Mutating a nanobody against ChaB

The target is the ChaB protein from Actinokineospora, or possibly one domain of it.

Target sequence: MPRPTSPKTLSQTHELVMSFRPAYTAPPADWKAFREKAARLYTEIADIDRHHHHEAMAWASSEREKAAEIGRAMREARAVEAK

Starting nanobody, with residues numbered sequentially along each chain: QVQLVESGGGLVQPGGSLRLSCAASGSLFWLYAHGWYRQAPGKQRELVAHITSDGRTKYADSVKGRFTISRDNAKNTVYLQMNSLKPEDTAVYYCNEGLLFSFPSGYVPAGKYDSWGQGTQVTVSS

Here is the predicted structure of the unmutated complex.
């Protein structure tokens, strides 16, 4: 199967992000890493697909917020277990 | 349009060293995991070493302690440092780029996209 090239549109960016989305059972660390990678891809496409700049930045911000939420939950879980 | 170009193979004496390089063309190098595989005549291709996008490594038992995989995101290049080479290491070595082991747990959701180089010959002769 041919490897995807760098996306040139927001739509292609969505397709790439979906291609490495983890299974719903994946550990929190994998989900956090997925969200961070997606946010980077959406940030990069915002300056390439300029007609969709604001939508791309909104996707980047949303993924960043999801990653941060997972990070907070992981830290809280570790604090509980340490007791 | 992604090309992987291996270099650094050759003929060495037992106990010698070689450093293989794999230059990847493309802007998504930082996203993917990379690996080195080898195939000796009459044998199946086997994993030698791999490295995830966040730097975690895994080695075949037969090369642990002798081989080191590394990568340079700025140069889009993966390396295999091979020390203490043995005749049993004689094979064609292939570079691989894909989504395998892209996450902290080593999980890769789908192995849809794998790219392979053409290979570089390593010969260790006594």
């Amino acid at each position: 199967m041919p490897r995807p090239t760098s996306p040139k549109t927001l739509s292609q960016t969505h397709e790439l992000v979906m291609s490495f989305r983890p299974a719903y059972t994946a550990p929190p660390a994998d989900w956090k890493a997925f969200r961070e990678k997606a946010a980077r891809l959406y940030t990069e496409i915002a300056d390439i697909d300029r007609h969709h700049h604001h939508e791309a930045m909104a996707w980047a911000s949303s993924e960043r917020e999801k990653a941060a939420e997972i990070g907070r939950a992981m830290r809280e879980a570790r604090a509980v277990e340490a007791k | 349009q992604v090309q992987l170009v291996e270099s650094g193979g050759g003929l060495v004496q037992p106990g010698g060293s070689l450093r293989l390089s794999c230059a990847a063309s493309g802007s998504l190098f930082w996203l993917y995991a990379h690996g080195w595989y080898r195939q000796a005549p009459g044998k199946q291709r086997e994993l030698v070493a791999h490295i995830t996008s966040d730097g975690r490594t895994k080695y075949a038992d037969s090369v642990k302690g002798r081989f080191t995989i590394s990568r340079d995101n700025a140069k889009n290049t993966v390396y295999l440092q091979m020390n203490s080479l043995k005749p049993e290491d004689t094979a064609v070595y292939y570079c691989n780029e894909g989504l395998l082991f892209s996450f902290p747990s080593g999980y890769v959701p789908a192995g849809k996209y794998d790219s392979w180089g053409q290979g570089t010959q390593v010969t260790v002769s006594s």

All structures and binding outcomes here are computed predictions, and none has been measured.

Does mutating the nanobody with S53V and S105P strengthen, weaken or preserve binding? It weakens it greatly, by this prediction. S53 in CDR2 only grazes target K37, and S105 in CDR3 has no stable contact, yet the variant cannot be placed reliably on the target. Those sparse contacts do not explain the loss. The starting design remains the incumbent, the best design so far and the base for the next variant.

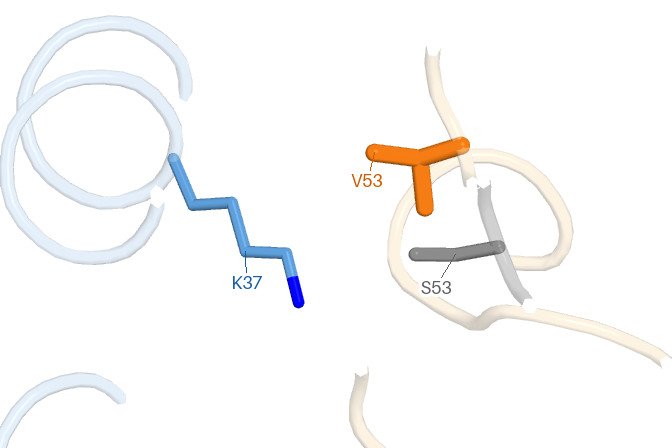
S53V is shown near target K37, with the old side chain gray, the new one orange and target residues blue. Dashes in these pictures mark polar contacts in a single prediction; the text counts only contacts that most of the models share.

Is L28A with S105G likely to hurt the interaction? Yes, it is predicted to hurt badly, and the incumbent stays. L28 in CDR1 rests against target S6, whereas the variant has no dependable binding position. Alanine may remove useful bulk, or glycine may loosen CDR3, but the pair cannot separate these effects.

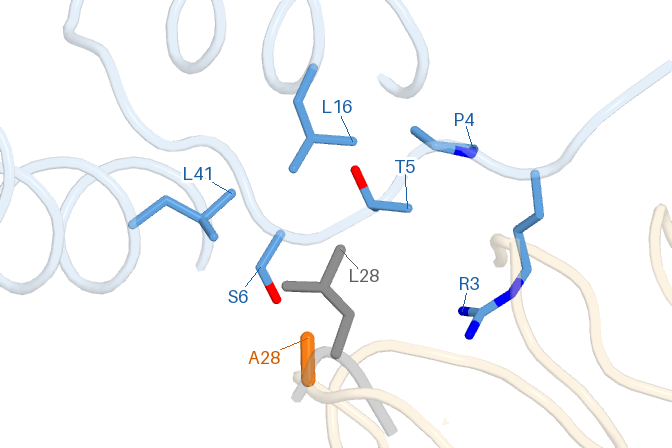
L28A is shown with target R3 to S6, L16 and L41, with the variant laid onto the earlier design's pose.

Would Y32F with L99N give a better binder? Yes, a better one in the model. Without the hydroxyl, binder F32 lies against target P4 as well as R3, while position 99 gives up its contact with target F20. Elsewhere, binder L28 reaches target P4, and binder S25 and S53 gain backbone hydrogen bonds to target R3 and K37, respectively. CDR1 may be settling more closely against the target's N-terminal loop. Both mutations enter the incumbent.

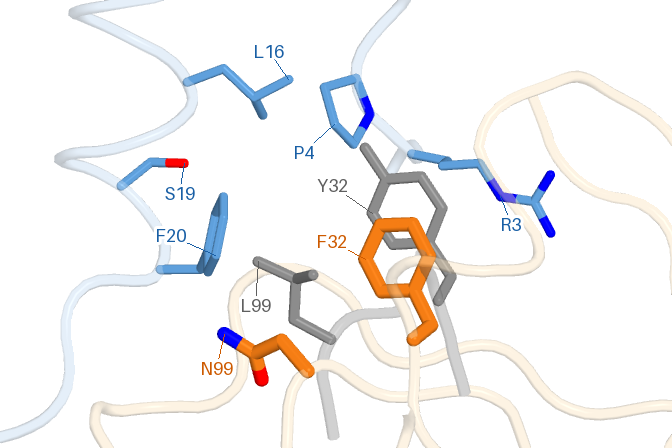
Y32F and L99N are shown with target R3, P4, L16, S19 and F20.

What is the best estimate for S27D with Y107M: stronger, weaker or unchanged binding? Stronger, by this estimate, and both are carried forward. Binder D27 keeps the backbone hydrogen bond to target R3 and bonds to the backbone of target S6, a plausible partner for a carboxylate. Binder position 107 leaves target A23, and binder L28 adds target T5. Hydrogen bonds from binder S25, S102 and Y113 disappear, so the contacts only partly explain the gain.

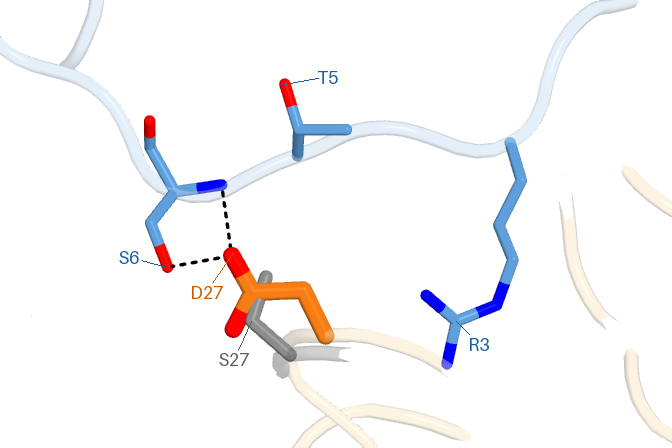
S27D is shown with target R3, T5 and S6.

Are F29Y and Y113F likely to harm binding? No, predicted binding stays about the same, and the incumbent is kept. Either ring at binder position 29 merely brushes target R3. Binder F113 still meets target P2 but loses R3, and binder L31 loses target L16. Adding one hydroxyl and removing another seems tolerated, though opposing effects could cancel.

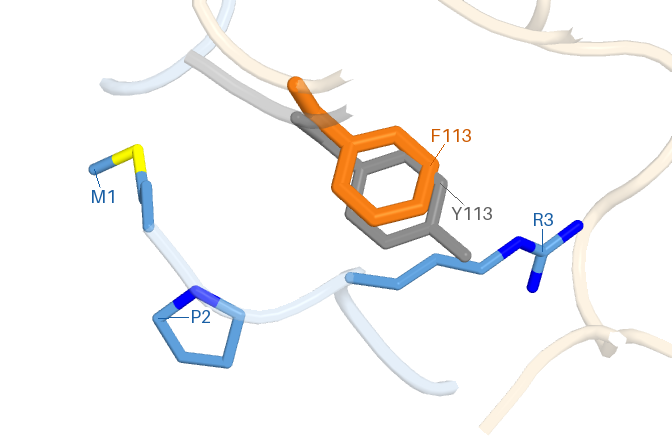
Y113F is shown with target M1, P2 and R3.

Would ordering W30F with E97K improve on the incumbent? No, the predicted binder is far worse, with no trustworthy placement. In the incumbent, W30 lies across K37, R40 and L41 of a target helix, and E97 forms a salt bridge with target R3. Lysine would face that arginine with a like charge, a plausible cause, although the smaller ring at position 30 may contribute.

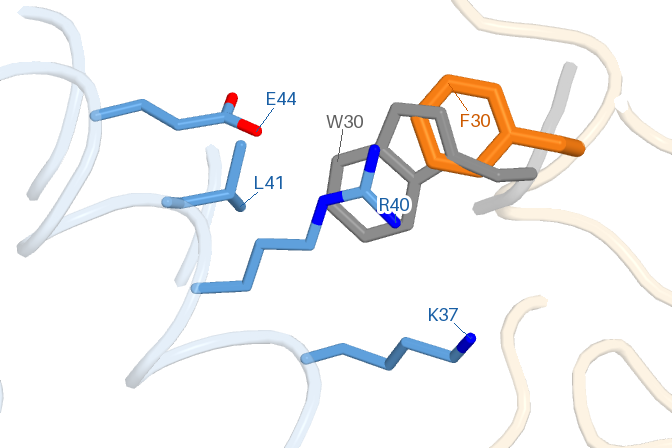
W30F is shown with target K37, R40, L41 and E44, with the variant laid onto the earlier design's pose.

Does W30F paired with F32Y strengthen, weaken or preserve binding? It weakens it greatly in the prediction, even with binder E97 retained. Binder F30 still touches target K37, R40 and L41 but lacks the backbone hydrogen bond to K37, and binder Y32 loses target P4. A hydrogen bond gained between binder S53 and target K37 does not compensate. The broad indole at 30, the hydroxyl-free ring at 32, or both appear to matter.

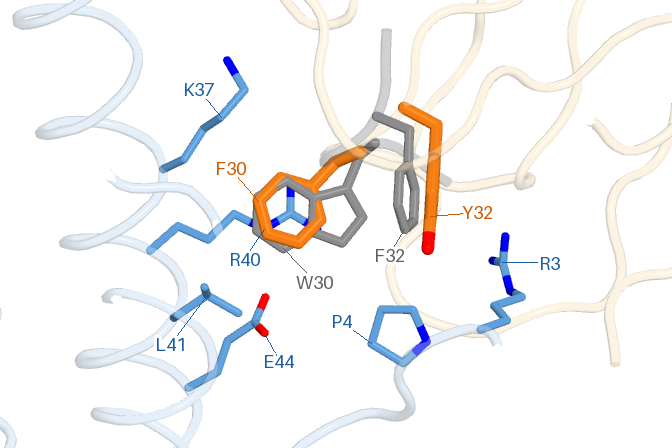
W30F and F32Y are shown with target R3, P4, K37, R40, L41 and E44.

Should L28E with L100T be expected to hurt the interaction? Yes, the computed loss is large, and no convincing complex forms. In the incumbent, L28 nestles against target P4, T5 and S6, while L100 in CDR3 meets target F20. Charged or smaller polar side chains probably replace this nonpolar packing poorly, though neither mutation is tested alone.

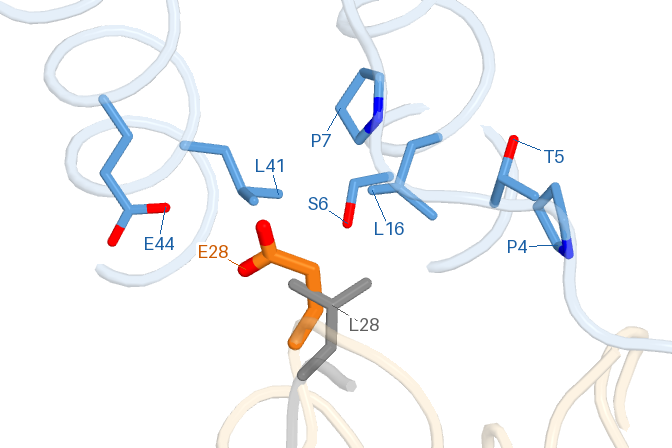
L28E is shown with target P4 to P7, L16, L41 and E44.

Would F101E alone give a better binder? Yes, a far better one by prediction, and it becomes the incumbent. F101 in CDR3 sits among target F20, A33, F34 and K37. Glutamate instead lies against target D30 and forms a salt bridge with K37. Binder L31 gains target L41 and a backbone hydrogen bond to K37, as W30 and S53 lose theirs, and binder S25 regains its bond to target R3. Pairing with the lysine's charge, along with these adjustments, seems worth more than the aromatic packing.

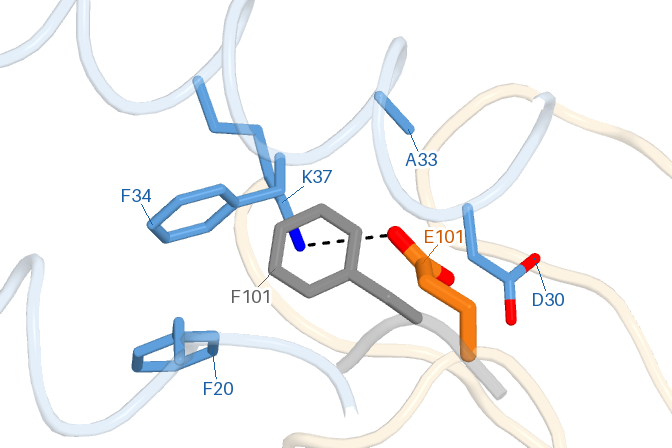
F101E is shown with target F20, D30, A33, F34 and K37.

Does F32M make binding stronger, weaker or much the same? Weaker, by this estimate, so F32 stays. In the incumbent its ring spans target R3, P4 and F20, linking the N-terminal loop to a helix. Methionine reaches only F20. Binder D27 also loses its backbone bond to target R3, and binder L31 loses target L16. A flexible chain apparently cannot fill the space as the flat ring does.

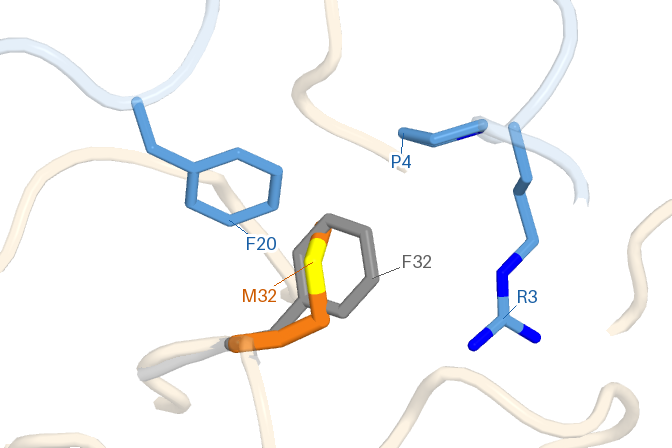
F32M is shown with target R3, P4 and F20.

Is E101V with K112D likely to damage the interaction? Yes, severely, according to the model. Binder V101 cannot form the salt bridge to target K37 and scarcely reaches D30, while binder D112 keeps little of the lysine's contact with target M1. Binder N99 also loses a hydrogen bond to the backbone of target S19. This fits an important charge pair at 101, although K112D may share the blame.

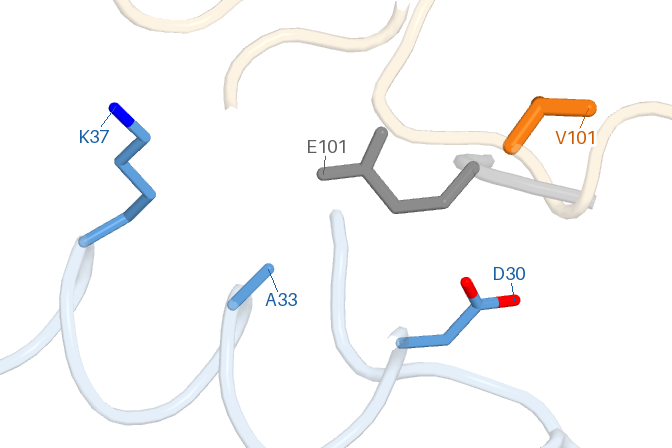
E101V is shown with target D30, A33 and K37.

Would F29L with D54E outperform the incumbent? No, it is predicted to bind far worse. Binder position 29 still only skims target R3. In CDR2, D54 rests on target A33, whereas the longer E54 forms a salt bridge with target K37. The nanobody shifts, gaining contacts through its own N-terminus but losing the backbone bonds from S25 and D27 to target R3. A new salt bridge need not help when the surrounding fit changes.

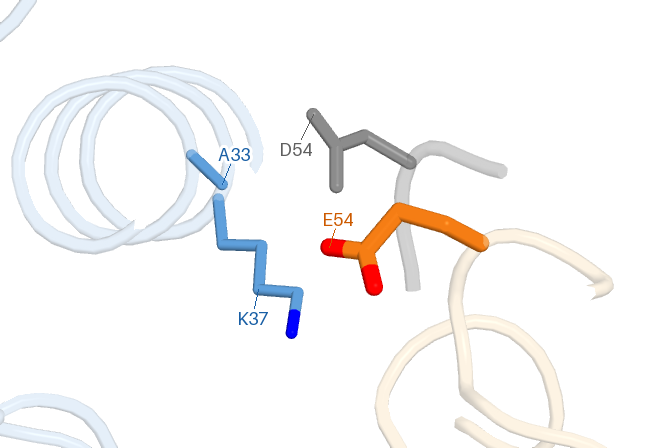
D54E is shown with target A33 and K37.

Do F32L and S102N strengthen, weaken or preserve binding? They weaken it, as computed. Like methionine, leucine at binder position 32 keeps target F20 but loses R3 and P4, again suggesting that hydrophobicity alone is insufficient. In CDR3, S102 hydrogen-bonds to target D30 through backbone and side chain, while the larger asparagine hardly meets it. Either loss could contribute.

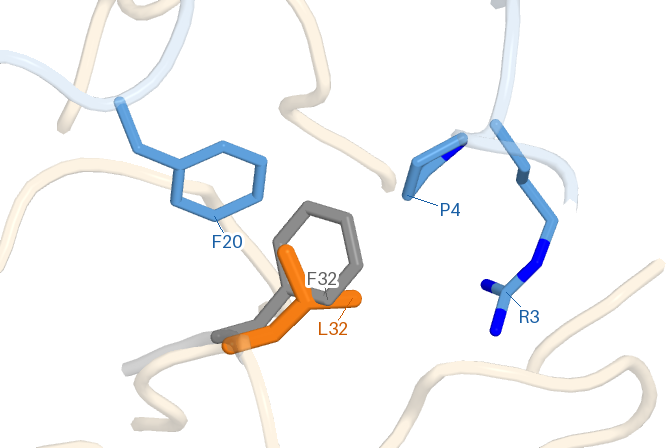
F32L is shown with target R3, P4 and F20.

Is the interaction likely to suffer from D27E with D54G? Yes, predicted binding falls. Binder E27 retains hydrogen bonds to target R3 and S6, so the visible losses lie in CDR2. There G54 leaves target A33, S53 leaves target K37, and R56 no longer leans on target A29. Glycine may make this loop too flexible, though a cost from D27E cannot be excluded.

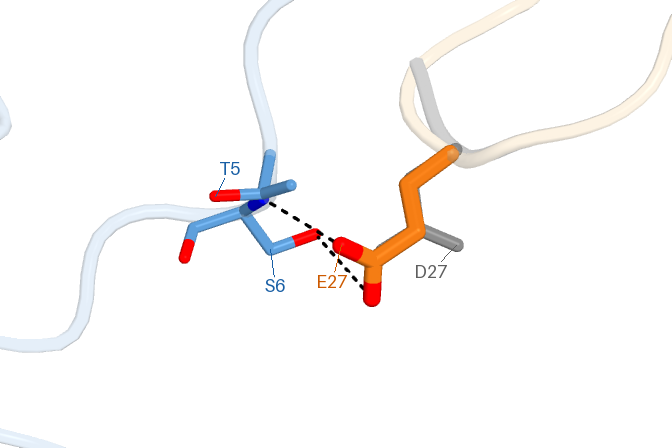
D27E is shown with target T5 and S6.

Would ordering D27T with W30E yield a better binder? No, a worse one is expected. Binder T27 keeps the backbone bond to target R3 but loses the bond to S6. Binder E30 gains a salt bridge with target R40 at the expense of tryptophan's packing across K37, R40 and L41. That patch may prefer a broad ring against the leucine and the hydrocarbon stems of its basic residues.

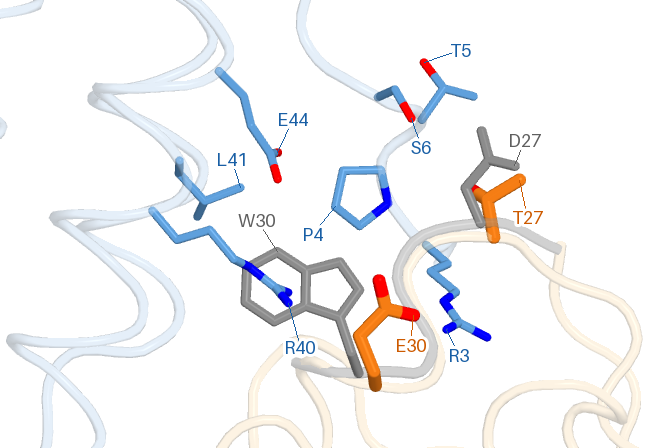
D27T and W30E are shown with target R3 to S6, R40, L41 and E44.

Does D54S alone strengthen, weaken or preserve binding? It weakens it greatly, by this estimate. Binder S54 has no lasting contact with target A33, binder R56 stops resting on target A29, and binder S102 loses its backbone bond to target D30. Aspartate may help organize neighboring residues. Every variant that replaces it loses the A33 contact and fares worse, although the contacts do not fully explain the size of this drop.

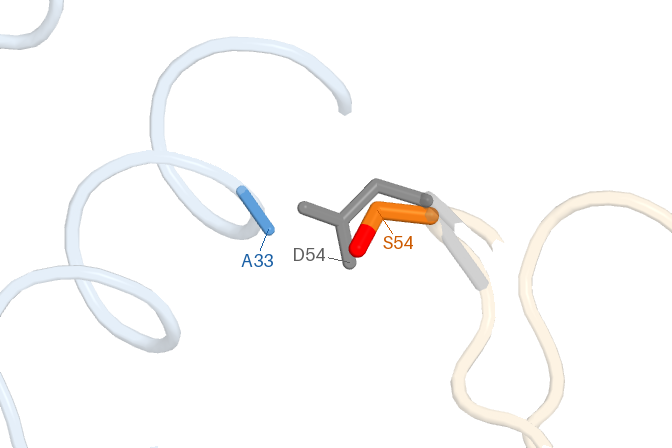
D54S is shown with target A33.

Are L31Q and E97W likely to hurt the interaction? Yes, the predicted damage is large. In the incumbent, L31 sits among target L16, F20, K37 and L41, and E97 pairs with target R3. The variant adopts a different pose, with binder Q31 meeting target R35, K66, E69 and I70, and binder W97 against target R21, A23, Y24 and W31. Removing a hydrophobic anchor and a charge pair together probably undermines the original fit.

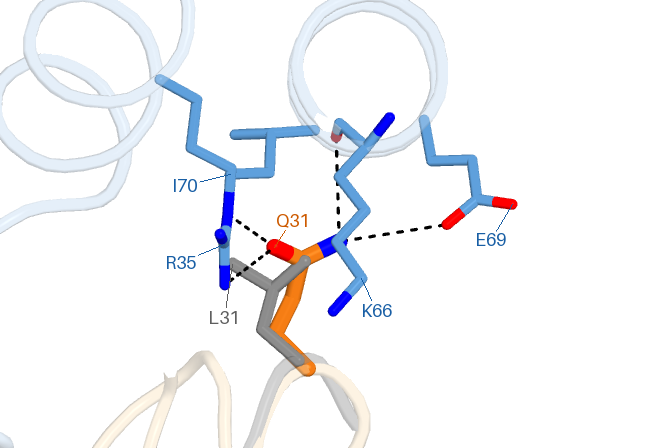
L31Q is shown with target R35, K66, E69 and I70, with the old binder laid onto the new pose.

The best design overall carries S27D, Y32F, L99N, F101E and Y107M. It is predicted to bind far better than the start, with a confidently modelled interface.

Final sequence: QVQLVESGGGLVQPGGSLRLSCAASGDLFWLFAHGWYRQAPGKQRELVAHITSDGRTKYADSVKGRFTISRDNAKNTVYLQMNSLKPEDTAVYYCNEGNLESFPSGMVPAGKYDSWGQGTQVTVSS

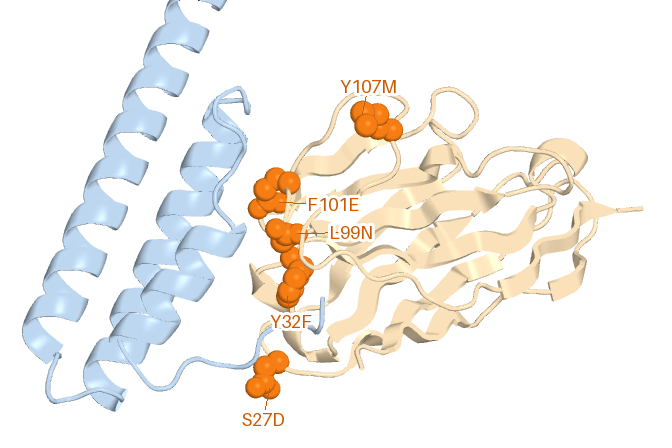
The whole final complex is shown with the target pale blue, the binder pale orange and side chains that differ from the start as orange spheres.

The predictions favor a binder that holds both the target's N-terminal loop and its helical face. Along the loop, they favor aspartate at binder position 27 for hydrogen bonds to target R3 and S6, leucine at 28 against target P4 to S6, and glutamate at 97 opposite target R3. Phenylalanine at 32 joins that loop to target F20. On the helices, binder W30 and L31 supply broad nonpolar contact around target L16, F20, K37, R40 and L41.

Near target D30 and K37, the predictions favor polar side chains: glutamate at binder position 101 for the salt bridge to K37, serine at 102 for hydrogen bonds to D30, and aspartate at 54 beside target A33. Single mutations support binder F32, D54 and E101 directly, while the other preferences rest on contacts and paired mutations. The predictions argue against replacing those three, shrinking the nonpolar CDR1 anchors or making them polar, and placing a positive charge opposite target R3.